Side-chain substitutions in a minibinder against an ECF sigma factor

The starting design was a 90-residue helical minibinder that could not be placed with confidence on its target, an RNA polymerase sigma-70 factor of the ECF subfamily from Actinomycetes. All structures and changes in binding described here were predicted by computation, not observed experimentally.

Target sequence: MDPDPERPRAAGVGPGVATGSGVQTDRSLWEELQSGDEAALTALFHRHADAVYNFAFRRTSSWATAEEVVQATFTTLWRRAKARRVDTLTLESARPLLLVMAGYECGTALRTMKRQSALIDRLELVGDHGTEPDHSAAAAARVDDELAMSDIRRILSRIPARQREAIELVVWSGCTVAEAAKALGVPEGTVKSRLARARTSLAGLIDLGTKEELR

Starting binder sequence: MMSELKEVFLKDFFKNGRKDLEAFAKVLAIVVLVVFYNQISGGDEDFSEEEIEKLREELKETIREVLEKYGHVLSEELKEVLKKELKKKE

Folding the sequences together gives this model.
């Protein structure tokens, strides 16, 4: 009748609450992903999907497209892992690399959006208004967010793409210069110079506002 | 790490920024400069202390100009965060 002496005596603590000691690092998860472990993919998704989602929203100005980009990013990662085409993770976090991958997926999504929008405009099918169903303040706020982000994208589209990319990784997403450099496969000095030039380019857009209509 | 300025800027922009894109672009340039400065301000292999100090002075001057020229279209919360950045590391 001897109770299990190895059972932990966690008073009042339910199983299933993992503290920091049980959480795998991104490098450990990445190694398991490289060996084809789908649970590692799921863990990386839960850890990083929100960051990928927000990055994609900032780049595409569409919450719906951002959801598609998250799915595409992790689907691509899994396909590469199954094909044994995932390199060893050298950063402590997978997040910078996942954001670079998401940038690629955003490019694809943006090209698709342009083709579909042009077709819809030509067919005159855009027209049923935000039909009422249950449009709420939350739905209106999402549309306002998209319009505001589209204005930011319009400003950023006027500077060189490499400079814009550095802003998106370092400024918006919080990557360090070192993290962004490693994820992009460029020297740190290249990322630093892109950020420095991005500042100058942004200042130049403002000074050249005579070419732009203010709204 | 993560800048309070960035979060407040985005909140203000989503509520008000469509009304004055020039002011928004100016504050965005400040956000870029603040984030970059914070990445290097503790010392950096590729930036000398003199270069870091020049960036700090540029940041302060830019903030002063924006508050003076565009303060009337910025939210009070954003103005307070910009003023806080101006006073940092004195």
């Amino acid at each position: 009748m001897d109770p299990d002496p190895e059972r932990p005596r966690a008073a009042g603590v339910g199983p299933g609450v993992a503290t920091g000691s049980g959480v795998q690092t991104d490098r450990s998860l990445w190694e398991e992903l490289q060996s084809g472990d789908e649970a590692a993919l799921t863990a990386l998704f839960h850890r990083h999907a929100d960051a990928v989602y927000n990055f994609a929203f900032r780049r595409t100005s569409s919450w719906a497209t951002a959801e598609e980009v998250v799915q595409a990013t992790f689907t691509t990662l899994w396909r590469r892992a199954k094909a044994r085409r995932v390199d060893t993770l050298t950063l402590e976090s997978a997040r910078p690399l996942l954001l670079v991958m998401a940038g690629y997926e955003c490019g694809t999504a943006l090209r698709t959006m342009k083709r579909q929008s042009a077709l819809i405009d030509r067919l005159e099918l855009v027209g049923d208004h935000g039909t009422e169903p249950d449009h709420s303040a939350a739905a209106a706020a999402r549309v306002d967010d998209e319009l505001a982000m589209s204005d930011i994208r319009r400003i950023l589209s006027r500077i060189p793409a490499r400079q814009r990319e550095a802003i998106e990784l370092v400024v918006w997403s919080g990557c360090t210069v070192a993290e962004a450099a490693k994820a992009l496969g460029v020297p740190e000095g290249t990322v630093k110079s892109r950020l420095a030039r991005a500042r100058t380019s942004l200042a130049g857009l403002i000074d050249l506002g005579t070419k732009e209509e203010l709204r | 790490m993560m800048s309070e300025l960035k979060e407040v800027f985005l909140k203000d922009f989503f509520k008000n920024g469509r009304k004055d894109l020039e002011a928004f672009a100016k504050v965005l340039a400040i956000v870029v400069l603040v984030v970059f400065y914070n990445q290097i301000s503790g010392g950096d292999e590729d930036f000398s202390e003199e270069e870091i100090e020049k960036l700090r002075e540029e940041l302060k001057e830019t903030i002063r100009e924006v508050l003076e020229k565009y303060g009337h279209v910025l939210s009070e919360e954003l103005k307070e965060v910009l003023k806080k950045e101006l006073k940092k590391k004195e």

The first candidate carried K6T in binder helix 1, where the lysine had no assignable contacts because the pose was uncertain. The result was a large predicted gain, and the substitution was carried forward. The threonine packed against target V171 and W172, suggesting that this nonpolar patch accommodated a compact side chain better than a long, charged one.

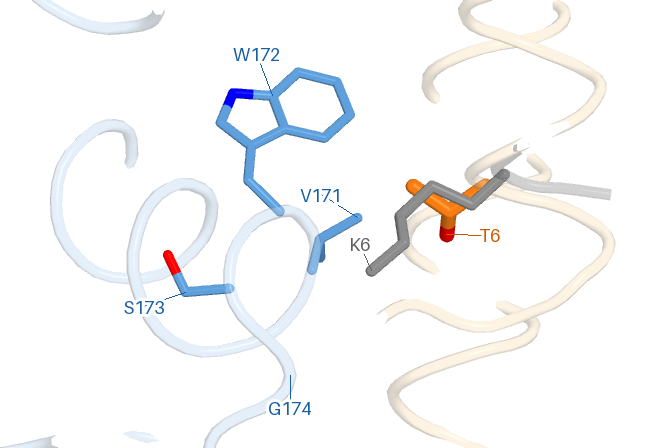
K6T is shown with target V171, W172, S173 and G174, with the old side chain in gray, the new one in orange and target residues in blue. The close-ups each come from a single predicted structure, whose polar contacts are dashed; some don't hold up in repeat predictions, and the text doesn't count them.

One turn along the helix, L10M replaced a leucine that rested on target W172. Predicted affinity decreased relative to the best design so far. Methionine kept that contact and also reached target I152, but binder L28 lost W172 and binder F13 lost target I155, among other shifts. The longer, more flexible side chain may have unsettled the surrounding packing.

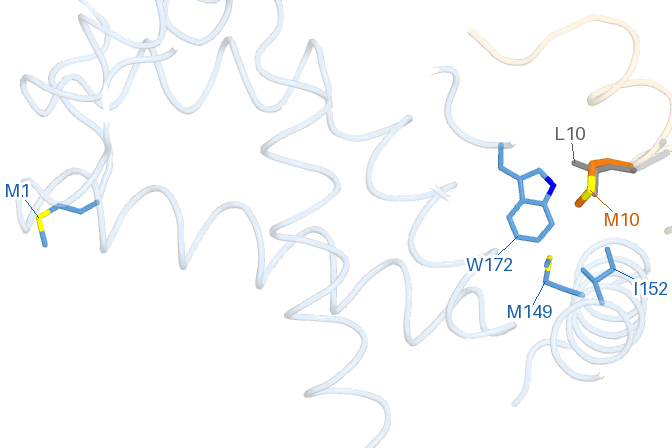
L10M is shown with target M149, I152 and W172.

D46E lengthened a binder loop aspartate that formed a salt bridge with target K192. This was expected to reduce affinity sharply. Although it retained the charge, glutamate only grazed target G189 and K192, so the ion pair probably depended on the reach of the shorter side chain.

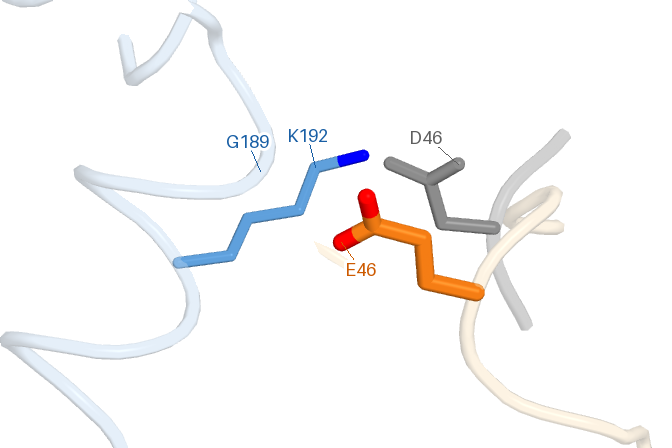
D46E appears beside target G189 and K192.

In binder helix 3, H72D altered a residue with no persistent target contact. The candidate showed a predicted loss. Aspartate found no stable partner either, and the scattered changes elsewhere offered no clear explanation, although aspartate is generally a poor helix former.

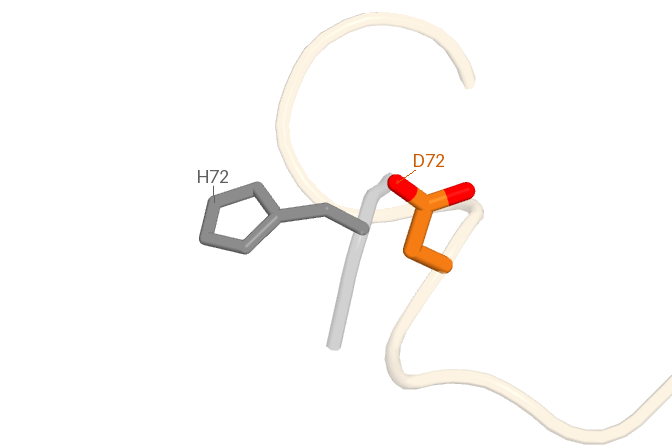
H72D is shown with no target residue close enough to be drawn.

E58Q, in the same helix, exchanged an acid for an amide at a position salt-bridged to target R199. Predicted affinity fell. Glutamine made only marginal contact with the arginine, and because the two side chains are similar in size, the missing negative charge was the likely cause.

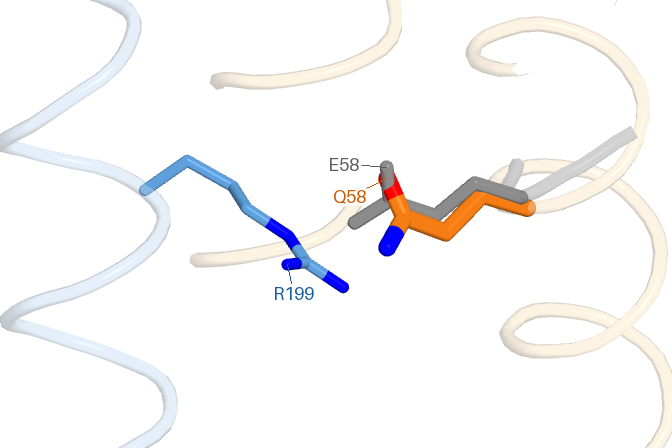
E58Q is drawn with target R199.

E77Y placed an aromatic ring in binder helix 4, where the glutamate had no regular partner on the target. A large predicted loss followed. Tyrosine likewise made no lasting contact. Some packing disappeared elsewhere, including that of binder F14 on target D145, but nothing at the substituted position explained the size of the effect.

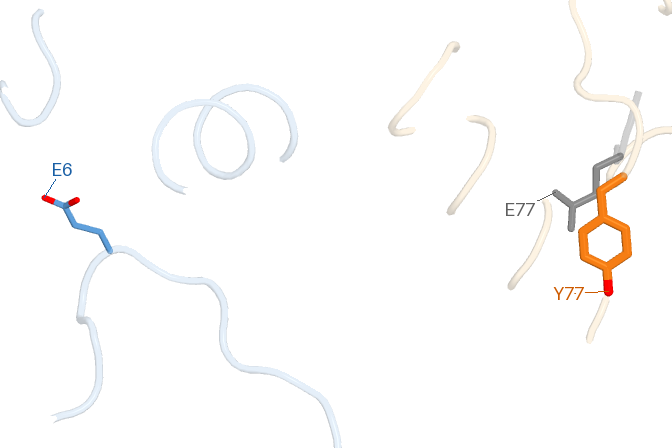
E77Y is shown with target E6.

L10R put a charged residue in place of the binder leucine lying against target W172. Predicted affinity decreased greatly, and the binder no longer had a well-defined position on the target. Burying a charge there was probably costly. Taken with L10M, this suggested that both the hydrophobicity and the branched shape of leucine mattered.

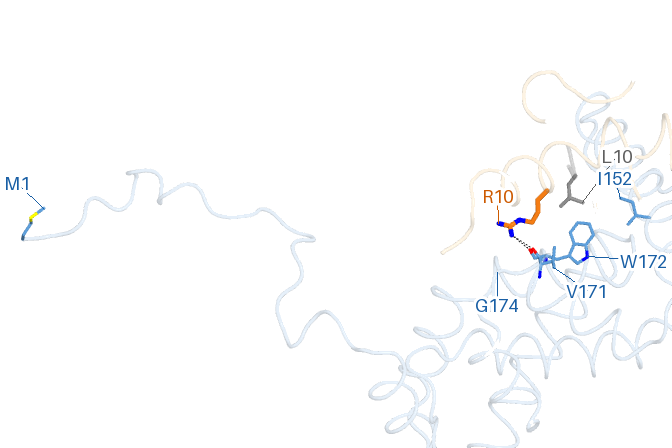
L10R is drawn with target I152, V171, W172 and G174.

At the adjacent binder position, K11F replaced a lysine that just brushed target M1. The outcome was a large predicted loss. Phenylalanine established no consistent target contact, and binder F13 lost target I155. An exposed hydrophobic ring may have been unfavorable, though the contacts left the cause uncertain.

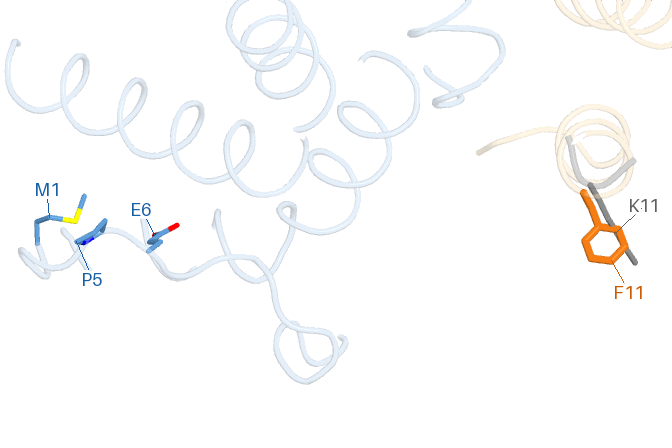
K11F appears with target M1, P5 and E6.

In binder helix 2, L21H changed a leucine in light contact with target D151, I155 and L214. The substitution was expected to reduce affinity substantially. Histidine packed against D151 and hydrogen-bonded to it, but this apparently did not compensate for putting a polar ring where an aliphatic side chain had been.

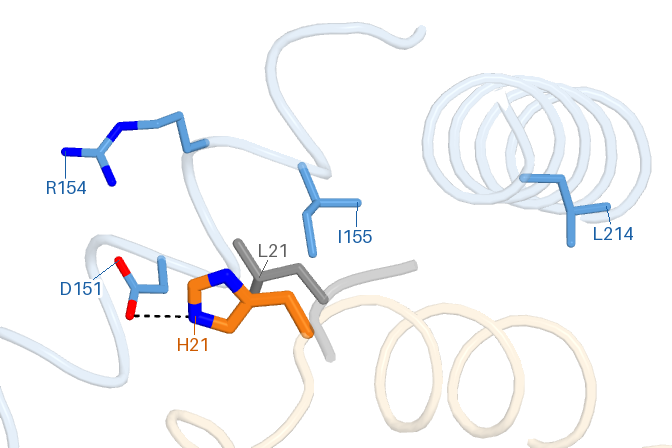
L21H is shown with target D151, R154, I155 and L214.

Q39S shortened a helix 2 glutamine that lay against target T176 and V177 and hydrogen-bonded to the V177 backbone. Predicted affinity dropped steeply. Serine only skimmed target V177 and K192. Although still polar, it was presumably too short to supply either the backbone hydrogen bond or the packing around it.

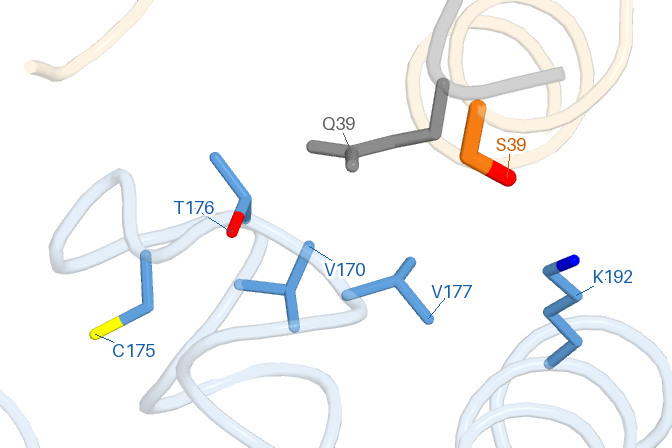
Q39S is drawn with target C175, T176, V177 and K192.

R18K exchanged one basic residue for another in binder helix 1, where arginine both packed against target D151 and formed a salt bridge with it. This gave a predicted loss. Lysine made only glancing contact with target L147 and D151, implying that the broad guanidinium group engaged the aspartate in a way that positive charge alone could not.

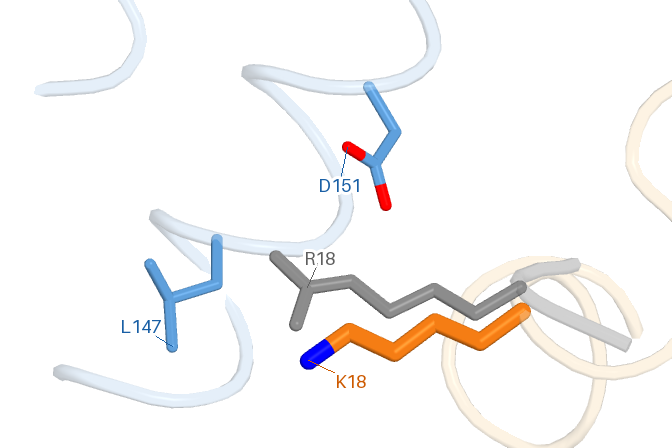
R18K appears beside target L147 and D151.

F14E introduced an acid in place of a helix 1 phenylalanine seated among target D145, A148, M149 and I152. There was a large decrease in predicted affinity. Glutamate retained packing only on A148 and lay close to target D144 and D145, while binder L10 lost target W172. Charge repulsion and reduced hydrophobic burial probably both contributed.

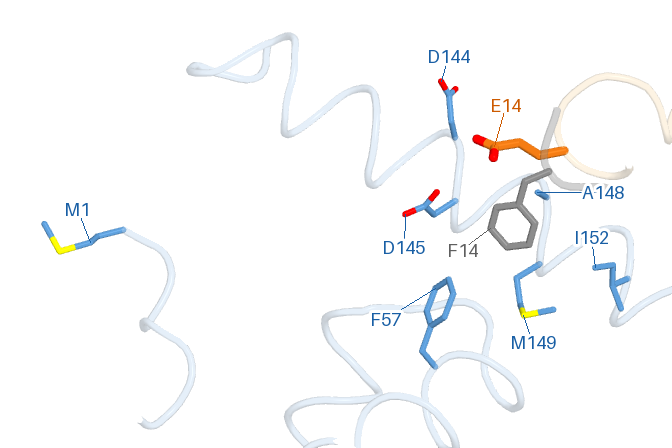
F14E is shown with target D144, D145, A148, M149 and I152.

T6V replaced the hydroxyl of the binder threonine, which contacted target V171 and W172, with a methyl group. Predicted affinity decreased. Valine kept the same partners, so the local contacts did not explain the difference, although binder R18 lost its packing on target D151. Since threonine outranked both lysine and valine, the position seemed to favor a small side chain with some polarity.

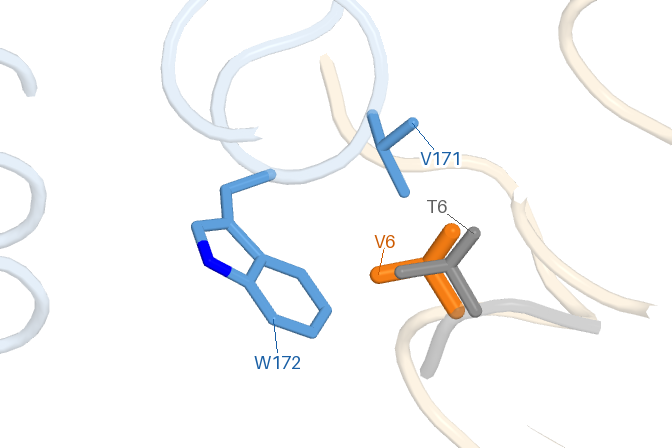
T6V is drawn with target V171 and W172.

L33G removed a helix 2 side chain that leaned on target R199. The substitution was expected to enhance affinity, and this candidate, which also carried K6T, became the best design so far. Glycine hardly contacted R199, but binder L55 now packed against that arginine, and binder D44 and D46 gained packing on target K192. Removing bulk may have let nearby parts of the binder settle closer, outweighing the usual cost of glycine in a helix. Binder V32 lost target L195 here, as in several lower-ranked candidates, so that contact alone was a poor guide to outcome.

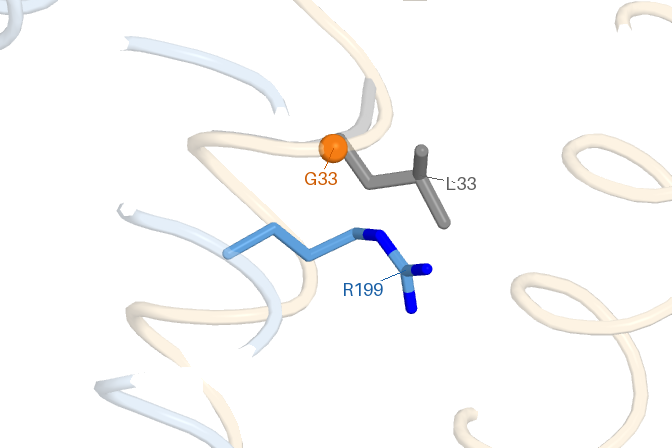
L33G appears beside target R199.

On this background, E7K reversed the charge of a helix 1 residue that had no sustained target contact. Predicted affinity was essentially unchanged, and the substitution was not retained. Lysine also lacked a steady partner, consistent with a position outside the interface. A new backbone hydrogen bond between binder M1 and target G174 brought no evident benefit.

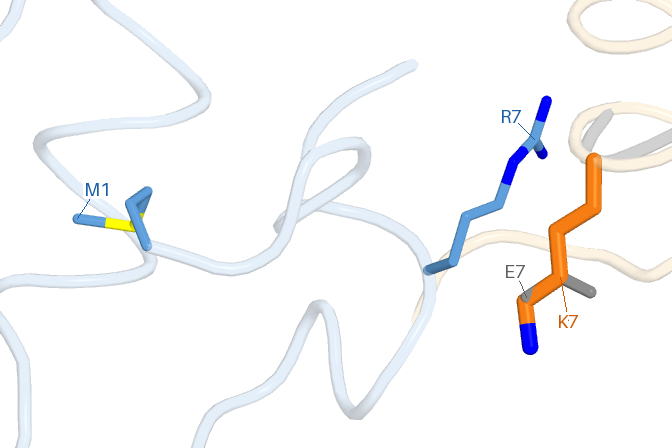
E7K is shown with target M1 and R7.

L21W enlarged the helix 2 leucine, which in the best design so far lay in loose contact with target D151, R154, I155 and L208. The result was a predicted loss. Tryptophan packed against target D151, I155 and L214, and binder V35 gained target V170, but binder K26 lost its hydrogen bond to the backbone of target A203. Both histidine and tryptophan thus made firmer local contact yet ranked below leucine, perhaps because a rigid ring fitted the wider interface less well.

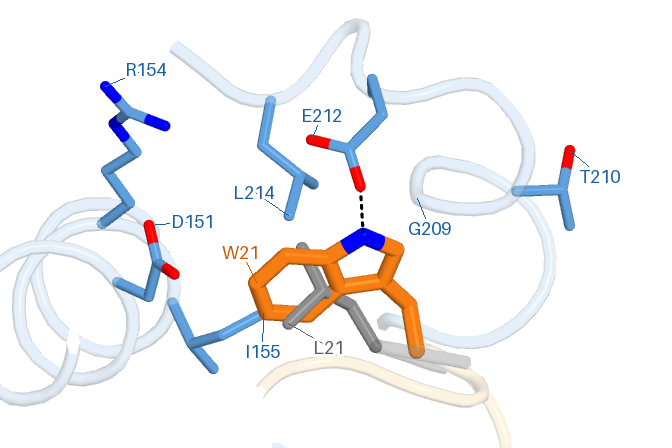
L21W is drawn with target D151, R154, I155 and L214.

The best design overall was K6T/L33G, which had a confidently modelled interface and showed a large predicted gain over the start.

Final binder sequence: MMSELTEVFLKDFFKNGRKDLEAFAKVLAIVVGVVFYNQISGGDEDFSEEEIEKLREELKETIREVLEKYGHVLSEELKEVLKKELKKKE

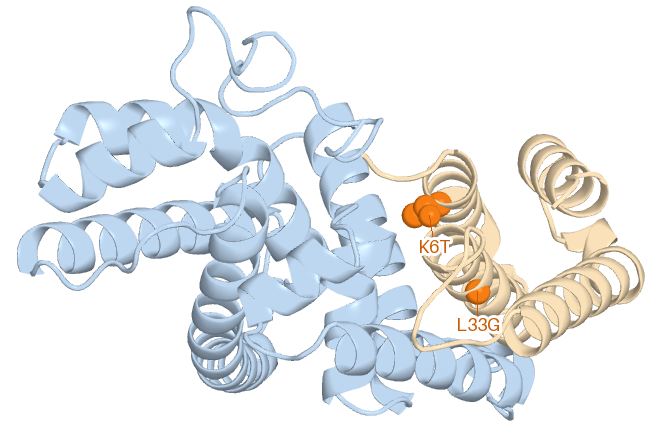
The final complex is shown with the target in pale blue, the binder in pale orange and the K6T/L33G substitutions as orange spheres.

Taken together, the predictions favored a binder that covered the target's nonpolar helical surfaces with helices 1 and 2. Target V171 and W172 were best met by threonine at binder position 6, with binder F9, L10 and L28 also gathered on the tryptophan. The aromatic rings of binder F13 and F14 covered the surface around target I152, while binder A29, V32 and F36 lay along the target helix running from K192 to A203. Of these positions, only 6, 10 and 14 were varied, so the roles of the others rested on modelled contacts alone.

Around this core, the predictions favored polar side chains of specific length and charge: binder R18 for target D151, binder D46 (accompanied by D44) for target K192, binder E58 for target R199, and binder Q39 for the backbone of target V177. They preferred glycine to leucine at binder position 33, and leucine to either ring tried at position 21. They disfavored charges at binder positions 6, 10 and 14, and even conservative replacements in the salt bridges tested. Neither an added local contact nor distance from the interface was enough to protect a substitution from a predicted loss.